Designing a minibinder for a Cyclobacteriaceae acyltransferase

This site on a Cyclobacteriaceae acyltransferase mixes exposed hydrophobic side chains with charged and polar groups, many of them on loops. A binder has to cover the greasy parts while compensating any polar group it strips of water. Ours is a helical protein of 80 residues. Every structure here, and every gain, loss or lack of change, is a computational estimate rather than a measurement.

Target sequence: MKIGKDTNIQMGLRVYSPWNIVIGSNCSIGHDSLLDGRRGIRIGDNVDLAGHIKIMTLGHDLDDPEYPTVGASVVIQDNASLFLGVSVLPGRTIAEGTAVALDSVITKDTEPWSIYAGNPAKKIRNRRIDHLSYHRNYKRYFH

Starting binder: MSDEDLSEYPATTQVVLRVLDLADSLLASGELTDRSNSAAARVIEELEERGLSRRADASDDDVGGLSREEVERILREVAS

Modelled complex:
Amino acid sequence: MKIGKDTNIQMGLRVYSPWNIVIGSNCSIGHDSLLDGRRGIRIGDNVDLAGHIKIMTLGHDLDDPEYPTVGASVVIQDNASLFLGVSVLPGRTIAEGTAVALDSVITKDTEPWSIYAGNPAKKIRNRRIDHLSYHRNYKRYFH
Amino acid sequence: MSDEDLSEYPATTQVVLRVLDLADSLLASGELTDRSNSAAARVIEELEERGLSRRADASDDDVGGLSREEVERILREVAS
């Protein structure tokens, strides 16, 4: 698993196919998360994944015969923030700056700098910002 | 942007939205650094540990049972 500078990963991470997973710089990956890399996971820079995150790249909805996502990569773009307990279904792109509320399930690609919530997650609104400066001091809190 | 009807979302979701909106507003005004996403997650974890996230229907002055000032203080502490 390739990991950029200053990325912090907490305890309990479960990883499938780590050779297919790339994580950028200045990310935080919370405790007890699952990264299923069997079809590829790409996480950009300055991404915040809280605890109990599930990123799935294999799955099939038996009740949806049209273009079921049997195996497809997940992309989480720069500055995205997924709060506690969020799940991402196979083949989804979490756009830059997306924030996803607790326990939501991402079933479709997101719009950038937007807030999503629910199961299935829906866009609630745009965020008030459309950029973040690139600097993290997370390590200093946990000496 | 149009007014949002948040009443259909769980209380925990409403609290997340209020905390994130406050963090984004402080970032836009220059009162926070560029760590507002991590700060918001920390506030939400704090509220959940206290069992307060179920009270999401309050005004801007009451976020999950914490005052707006308390939420802002936590946000600034994490961002510093």

Each mutant is built on the best design so far, the template, and compared with it.

We begin with T12D and V16F in helix 1. Thr12 has no steady contact, while Val16 rests on target Phe83, Ala101 and Leu102. The model's verdict is greatly improved binding, and this becomes the template. Phe16 keeps target Phe83 and Ala101 and adds Ala99, Val100 and Ile115, whereas Asp12 only grazes target Leu102. The ring probably fills this hydrophobic patch better, though the replacements are not tested separately.

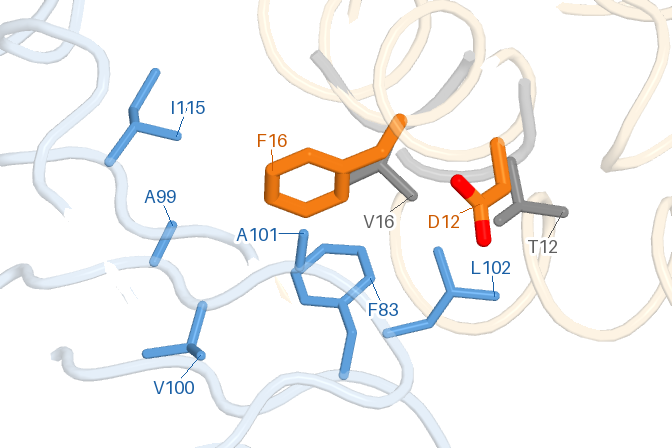
V16F and T12D near target Phe83, Ala101, Leu102 and Ile115, with old side chains gray, new ones orange and target residues blue. Only one of the repeated predictions is pictured each time, with dashes for its possible hydrogen bonds; the description keeps to bonds found in a majority of the models.

Next come L17M, L22V and S80N. Only Leu17, in helix 1, touches the target, at Ile115 and Ile124. Modeling suggests that the binder loses affinity, so the template stands. Met17 keeps both partners and adds target Arg125, while Val22 and Asn80 stay off the interface. The contacts do not explain the loss.

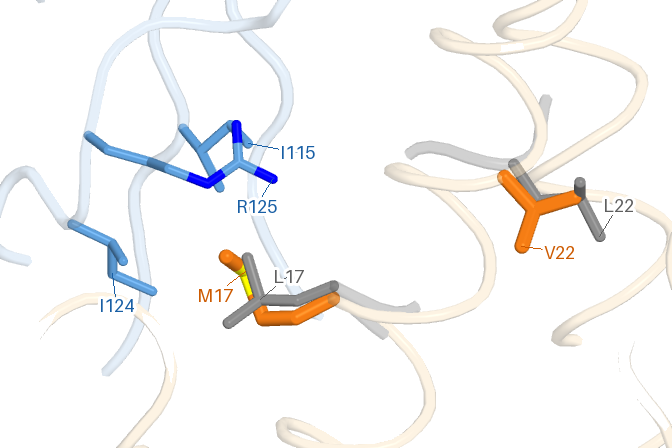
L17M and L22V, with target Ile115, Ile124 and Arg125.

L27I and N37V alter a helix 1 leucine that brushes target Ile129 and Tyr134, and a helix 2 asparagine that hydrogen-bonds to target Arg127 and the Asn79 backbone. As modeled, the pair appears to impair binding and is dropped. Ile27 packs more closely, but Val37 cannot make those hydrogen bonds, and the binder shifts. The polar loss may outweigh the added packing.

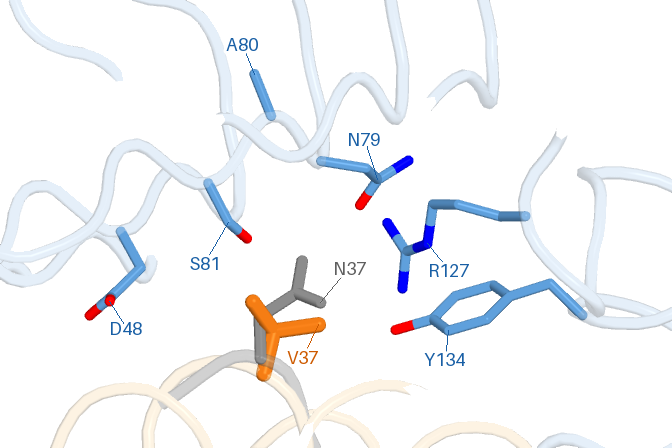
N37V beside target Asn79, Ser81 and Arg127.

Now take A28R, N37S, S38R and A41I. Ala28 grazes target Ile129, Asn37 bonds as before, Ser38 hydrogen-bonds to target Asp48, and Ala41 lies on target Phe83. Think of this set as a predicted upgrade to binding, and the new template. The binder shifts, with Ser37 bonding to target Ser81 and Arg127, and Arg28 to the target's Arg128 backbone. Ile41 spreads over target Asp48, Ala50 and Phe83, while binder Arg35 and Arg38 also meet Asp48. Broader packing with polar partners still satisfied is a plausible reason.

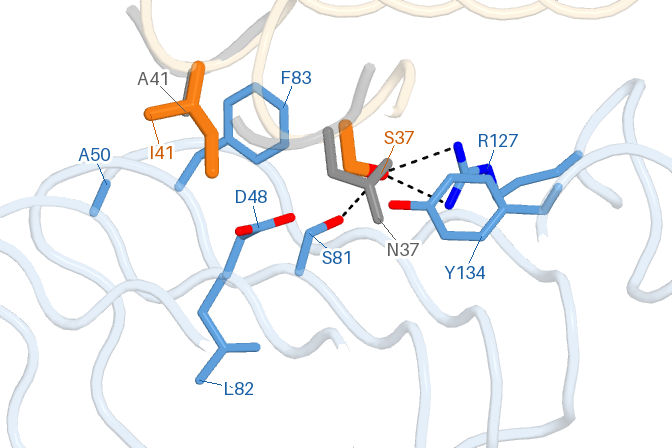
N37S and A41I with target Asp48, Ala50, Ser81, Phe83 and Arg127.

Another mutant combines L27A, R35M, R38K and E45R. Leu27 lies against target Ile129, Tyr134 and Asn137. Loop residue Arg35 bonds to the target's Asn26 backbone and forms a salt bridge with its Asp48, which binder Arg38 also touches. Glu45 skims target Ala50 and Gly51. These replacements are expected to lower affinity and are not kept. Met35 forfeits the arginine's polar bonds, perhaps costing more than is recovered as Lys38 pairs with target Asp48 and Arg45 bonds to the target's Ala50 backbone.

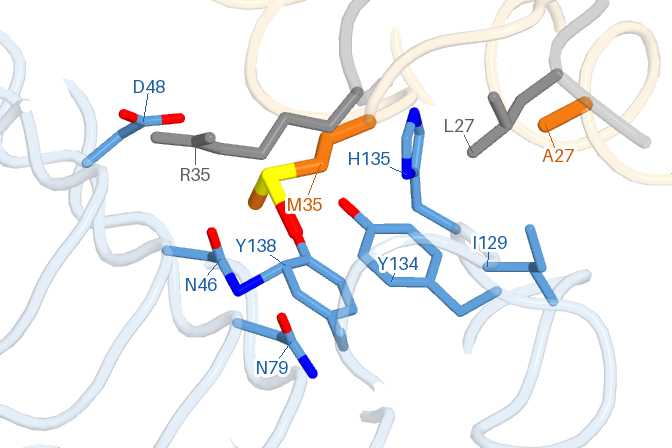
R35M and L27A with target Asn46, Asp48, Ile129 and Tyr134.

D24E and L27A shorten the same leucine and lengthen a helix 1 aspartate that pairs with target Arg127 and touches Ile129. This mutant is predicted to bind far less avidly than the template, which stays. Glu24 pairs with target Arg125 and Arg127 but leaves Ile129, which Ala27 scarcely reaches. The binder moves, and its Phe16, Leu17 and Arg35 lose contacts, suggesting a disturbance across the interface.

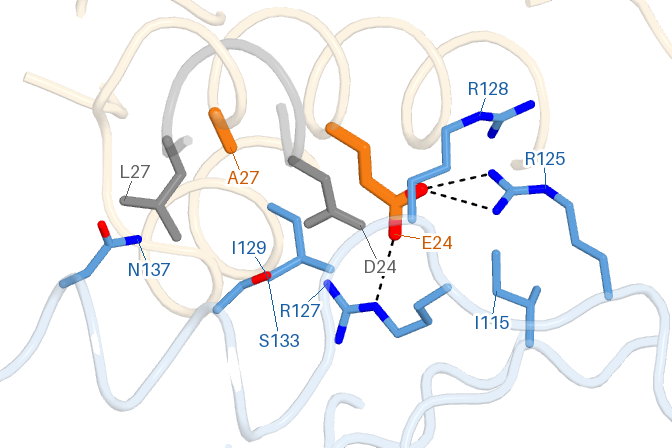
D24E and L27A with target Arg125, Arg127, Ile129 and Asn137.

Consider D3L, R28E and R35Q. Asp3 has no regular partner, Arg28 holds the target's Arg128 backbone, and Arg35 bonds to target Asn26, Asp48 and Tyr138. The model returns severely impaired binding, and the set is discarded. Leu3 stays free, while Glu28 and Gln35 make only glancing contact in a shifted complex. Losing both arginines' bonds is the likely cost.

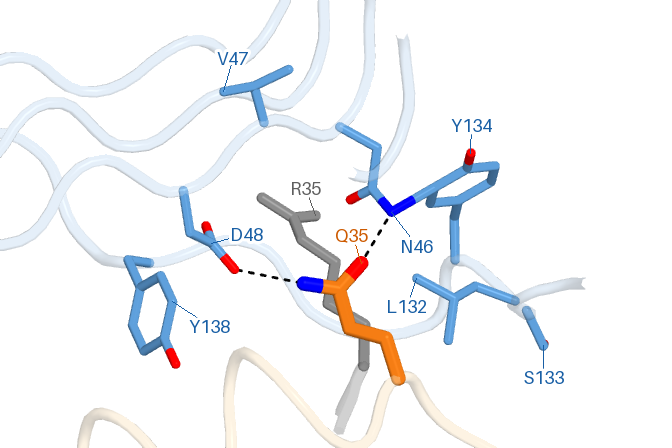
R35Q near target Asn46, Asp48, Tyr134 and Tyr138.

L27A is also paired with S36P. Leu27 covers target Ile129, Tyr134 and Asn137, and Ser36, at the start of helix 2, hydrogen-bonds to target Arg127. Modeling suggests a gain in affinity, and both replacements enter the template. Ala27 makes little contact, but Pro36 and Ser37 now lie against target Tyr134. Proline suits a helix's first turn and may take over packing that the leucine supplied.

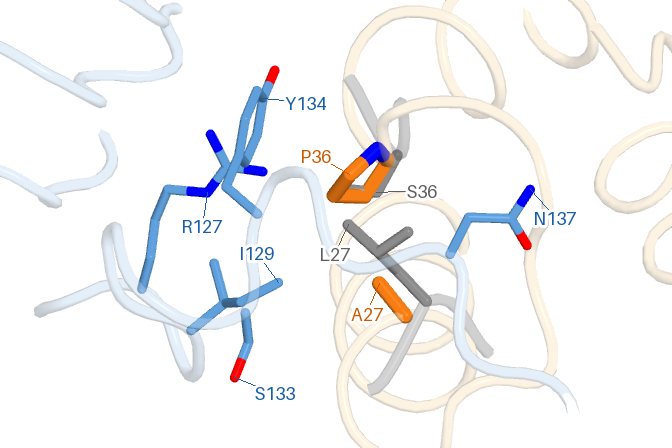
L27A and S36P with target Arg127, Ile129 and Tyr134.

D24E now comes with I74M and V78A. Asp24 still meets target Arg127 and Ile129, while Ile74 and Val78 sit off the interface in helix 3. In the model this combination appears to enhance binding, and it is carried forward. Glu24 retains both partners and reaches the target's Arg128 backbone, while Met74 and Ala78 make no contact. The longer acid may fit better with Pro36 present, although helix 3 could contribute indirectly.

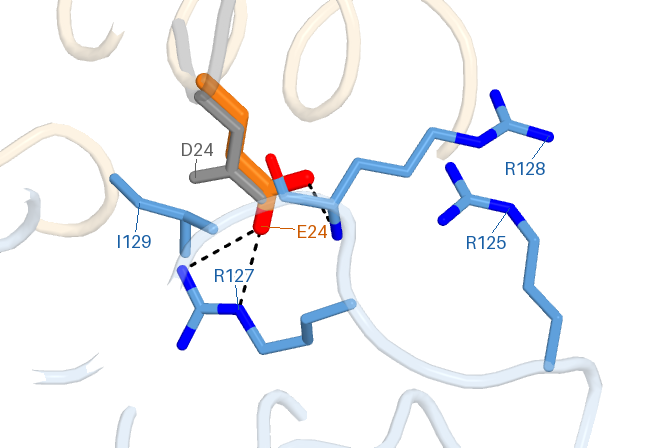
D24E beside target Arg127, Arg128 and Ile129.

D34G, S53L and D62I all fall in loops, and only Asp34 touches the target, at Tyr138. This amounts to a large predicted downgrade, leaving the template in place. The mutant cannot be placed reliably on the target, so there are no new contacts to interpret.

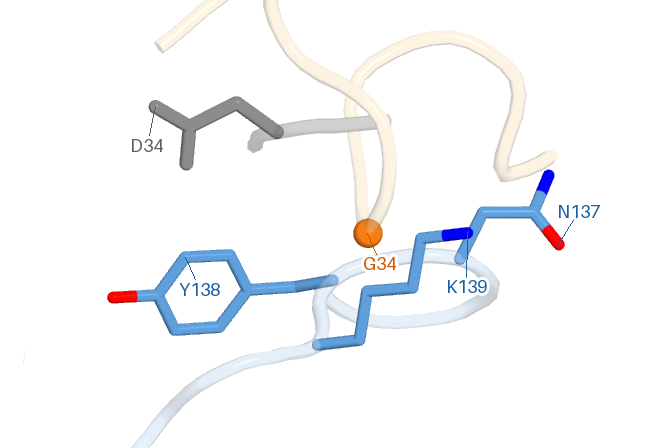
D34G overlaid on the template's pose, near target Asn137, Tyr138 and Lys139.

Then come D12W, A27Q and L32K. Asp12 rests on target Leu102 near the like-charged Asp103, Ala27 brushes target Ile129, Ser133 and Arg136, and Leu32 skims target Asn137. The set is expected to reduce affinity and is left behind. Trp12 covers target Ala101, Leu102 and Gly118, Gln27 bonds to the target backbone at Ser133 and Tyr134, and Lys32 approaches target Arg140. Binder Glu24, Arg28 and Gly30 lose contacts, however, which may outweigh those additions.

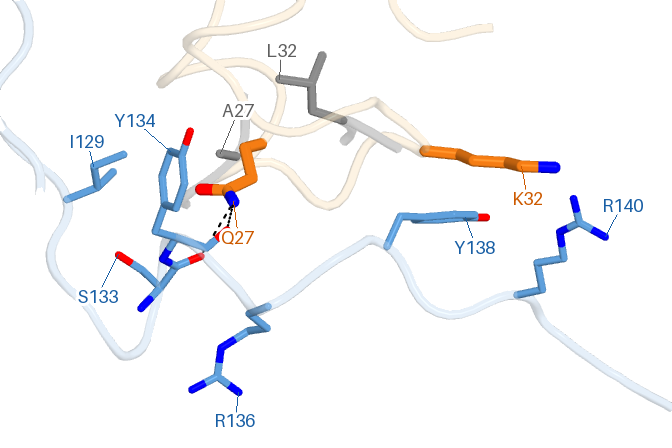
A27Q and L32K with target Ser133, Tyr134 and Arg140.

D34G and E72A remove the aspartate lying on target Tyr138 and a helix 3 glutamate outside the interface. By prediction, this mutant should bind about as avidly as the template, which is retained. Gly34 just reaches target Asn137 and Tyr141, and contacts elsewhere come and go. The Asp34 side chain looks dispensable.

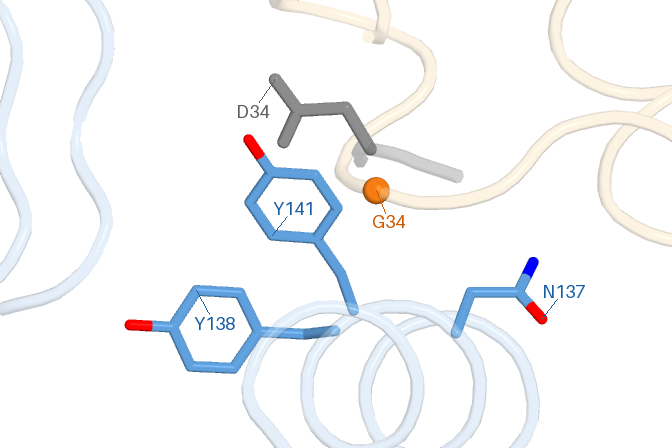
D34G near target Asn137, Tyr138 and Tyr141.

F16L, D21T and R38K change the ring on the hydrophobic patch, a helix 1 aspartate paired with target Arg125 and Arg128, and an arginine touching target Asp48 and Tyr138. The computed result is impaired binding, so none is kept. Leu16 misses target Val100 and Ile115, Thr21 trades the salt bridges for a hydrogen bond to target Arg125, and Lys38 loses target Tyr138. Reduced coverage and poorer charge pairing could both contribute.

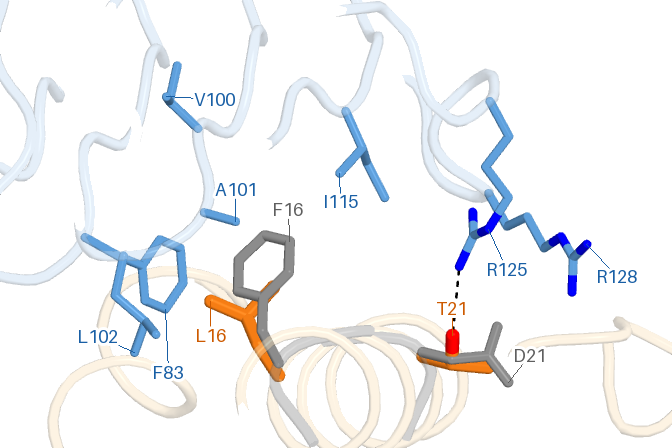
F16L and D21T with target Phe83, Val100, Ile115, Arg125 and Arg128.

P36N and S37V replace the proline on target Ile129 and Tyr134 and the serine bonded to target Ser81, Arg127 and Tyr134. Modeling suggests a large loss of affinity, and the template holds. Asn36 merely grazes target Arg127, and Val37 leans on target Phe83 with no hydrogen bonds. Both mutants carrying Val37 fare worse, hinting that this position needs a polar group, though neither isolates it.

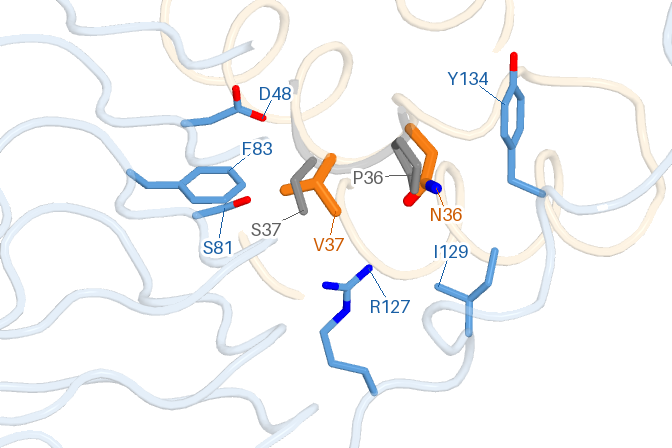
S37V and P36N with target Ser81, Phe83, Arg127 and Tyr134.

Turn to Y9F, L20E and E24R. Loop residue Tyr9 lies on target Ile124, while in helix 1 Leu20 touches target Ile115 and Glu24 pairs with target Arg127. Modeled together, they appear to impair binding severely and are rejected. No dependable complex emerges to explain this, but an acid against a hydrophobic surface and an arginine facing another arginine are both plausible liabilities.

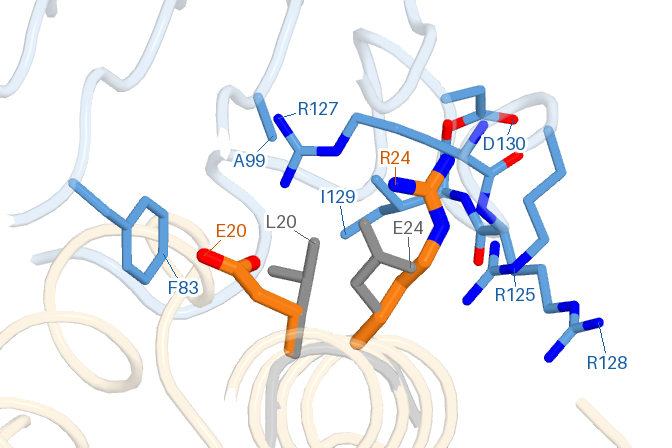
E24R and L20E overlaid on the template's pose, near target Phe83, Arg127 and Arg128.

E48A, S53L and D57S replace a helix 2 glutamate resting on target Leu84 and two loop residues without steady contacts. Count this as a predicted upgrade, and the new template. Ala48 and Leu53 lightly touch target Leu84 and Leu102, respectively, and binder Glu45 settles against that Leu84. Less charge beside these leucines may help, but such light contacts make a thin explanation.

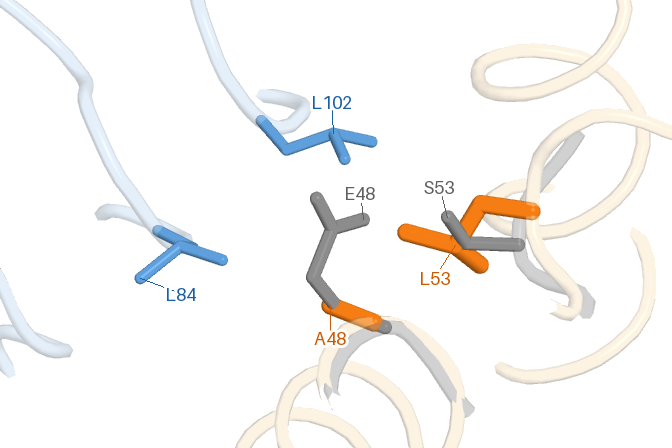
E48A and S53L with target Leu84 and Leu102.

That mutant is the best overall and is predicted to bind far better than the start. It carries T12D, V16F, D24E, L27A, A28R, S36P, N37S, S38R, A41I, E48A, S53L, D57S, I74M and V78A.

Final binder: MSDEDLSEYPADTQVFLRVLDLAESLARSGELTDRPSRAAIRVIEELAERGLLRRASASDDDVGGLSREEVERMLREAAS

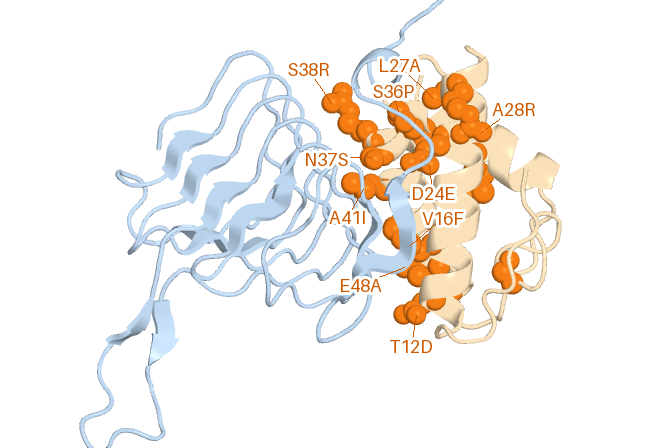
The final complex, with the target pale blue, the binder pale orange and side chains that differ from the start as orange spheres.

The predictions favor a binder that covers the target's Phe83, Ala101, Ile115 and Ile124 surface with an aromatic ring at position 16 and aliphatic side chains at 17, 20, 41 and 44. Acids at binder positions 21 and 24 complement target Arg125, Arg127 and Arg128. Arginines at 35 and 38 pair with target Asp48, and another at 28 holds the target backbone. At the start of helix 2, the preference is for proline at 36 against target Tyr134 and a small hydrogen-bonding residue at 37.

Because the replacements come in groups, these preferences are inferences, and context matters: L27A and D24E each appear in both gains and losses. With that caution, the predictions argue against shrinking binder Phe16, charging position 20, removing the acids at 21 and 24, giving up Arg35, or putting valine at 37.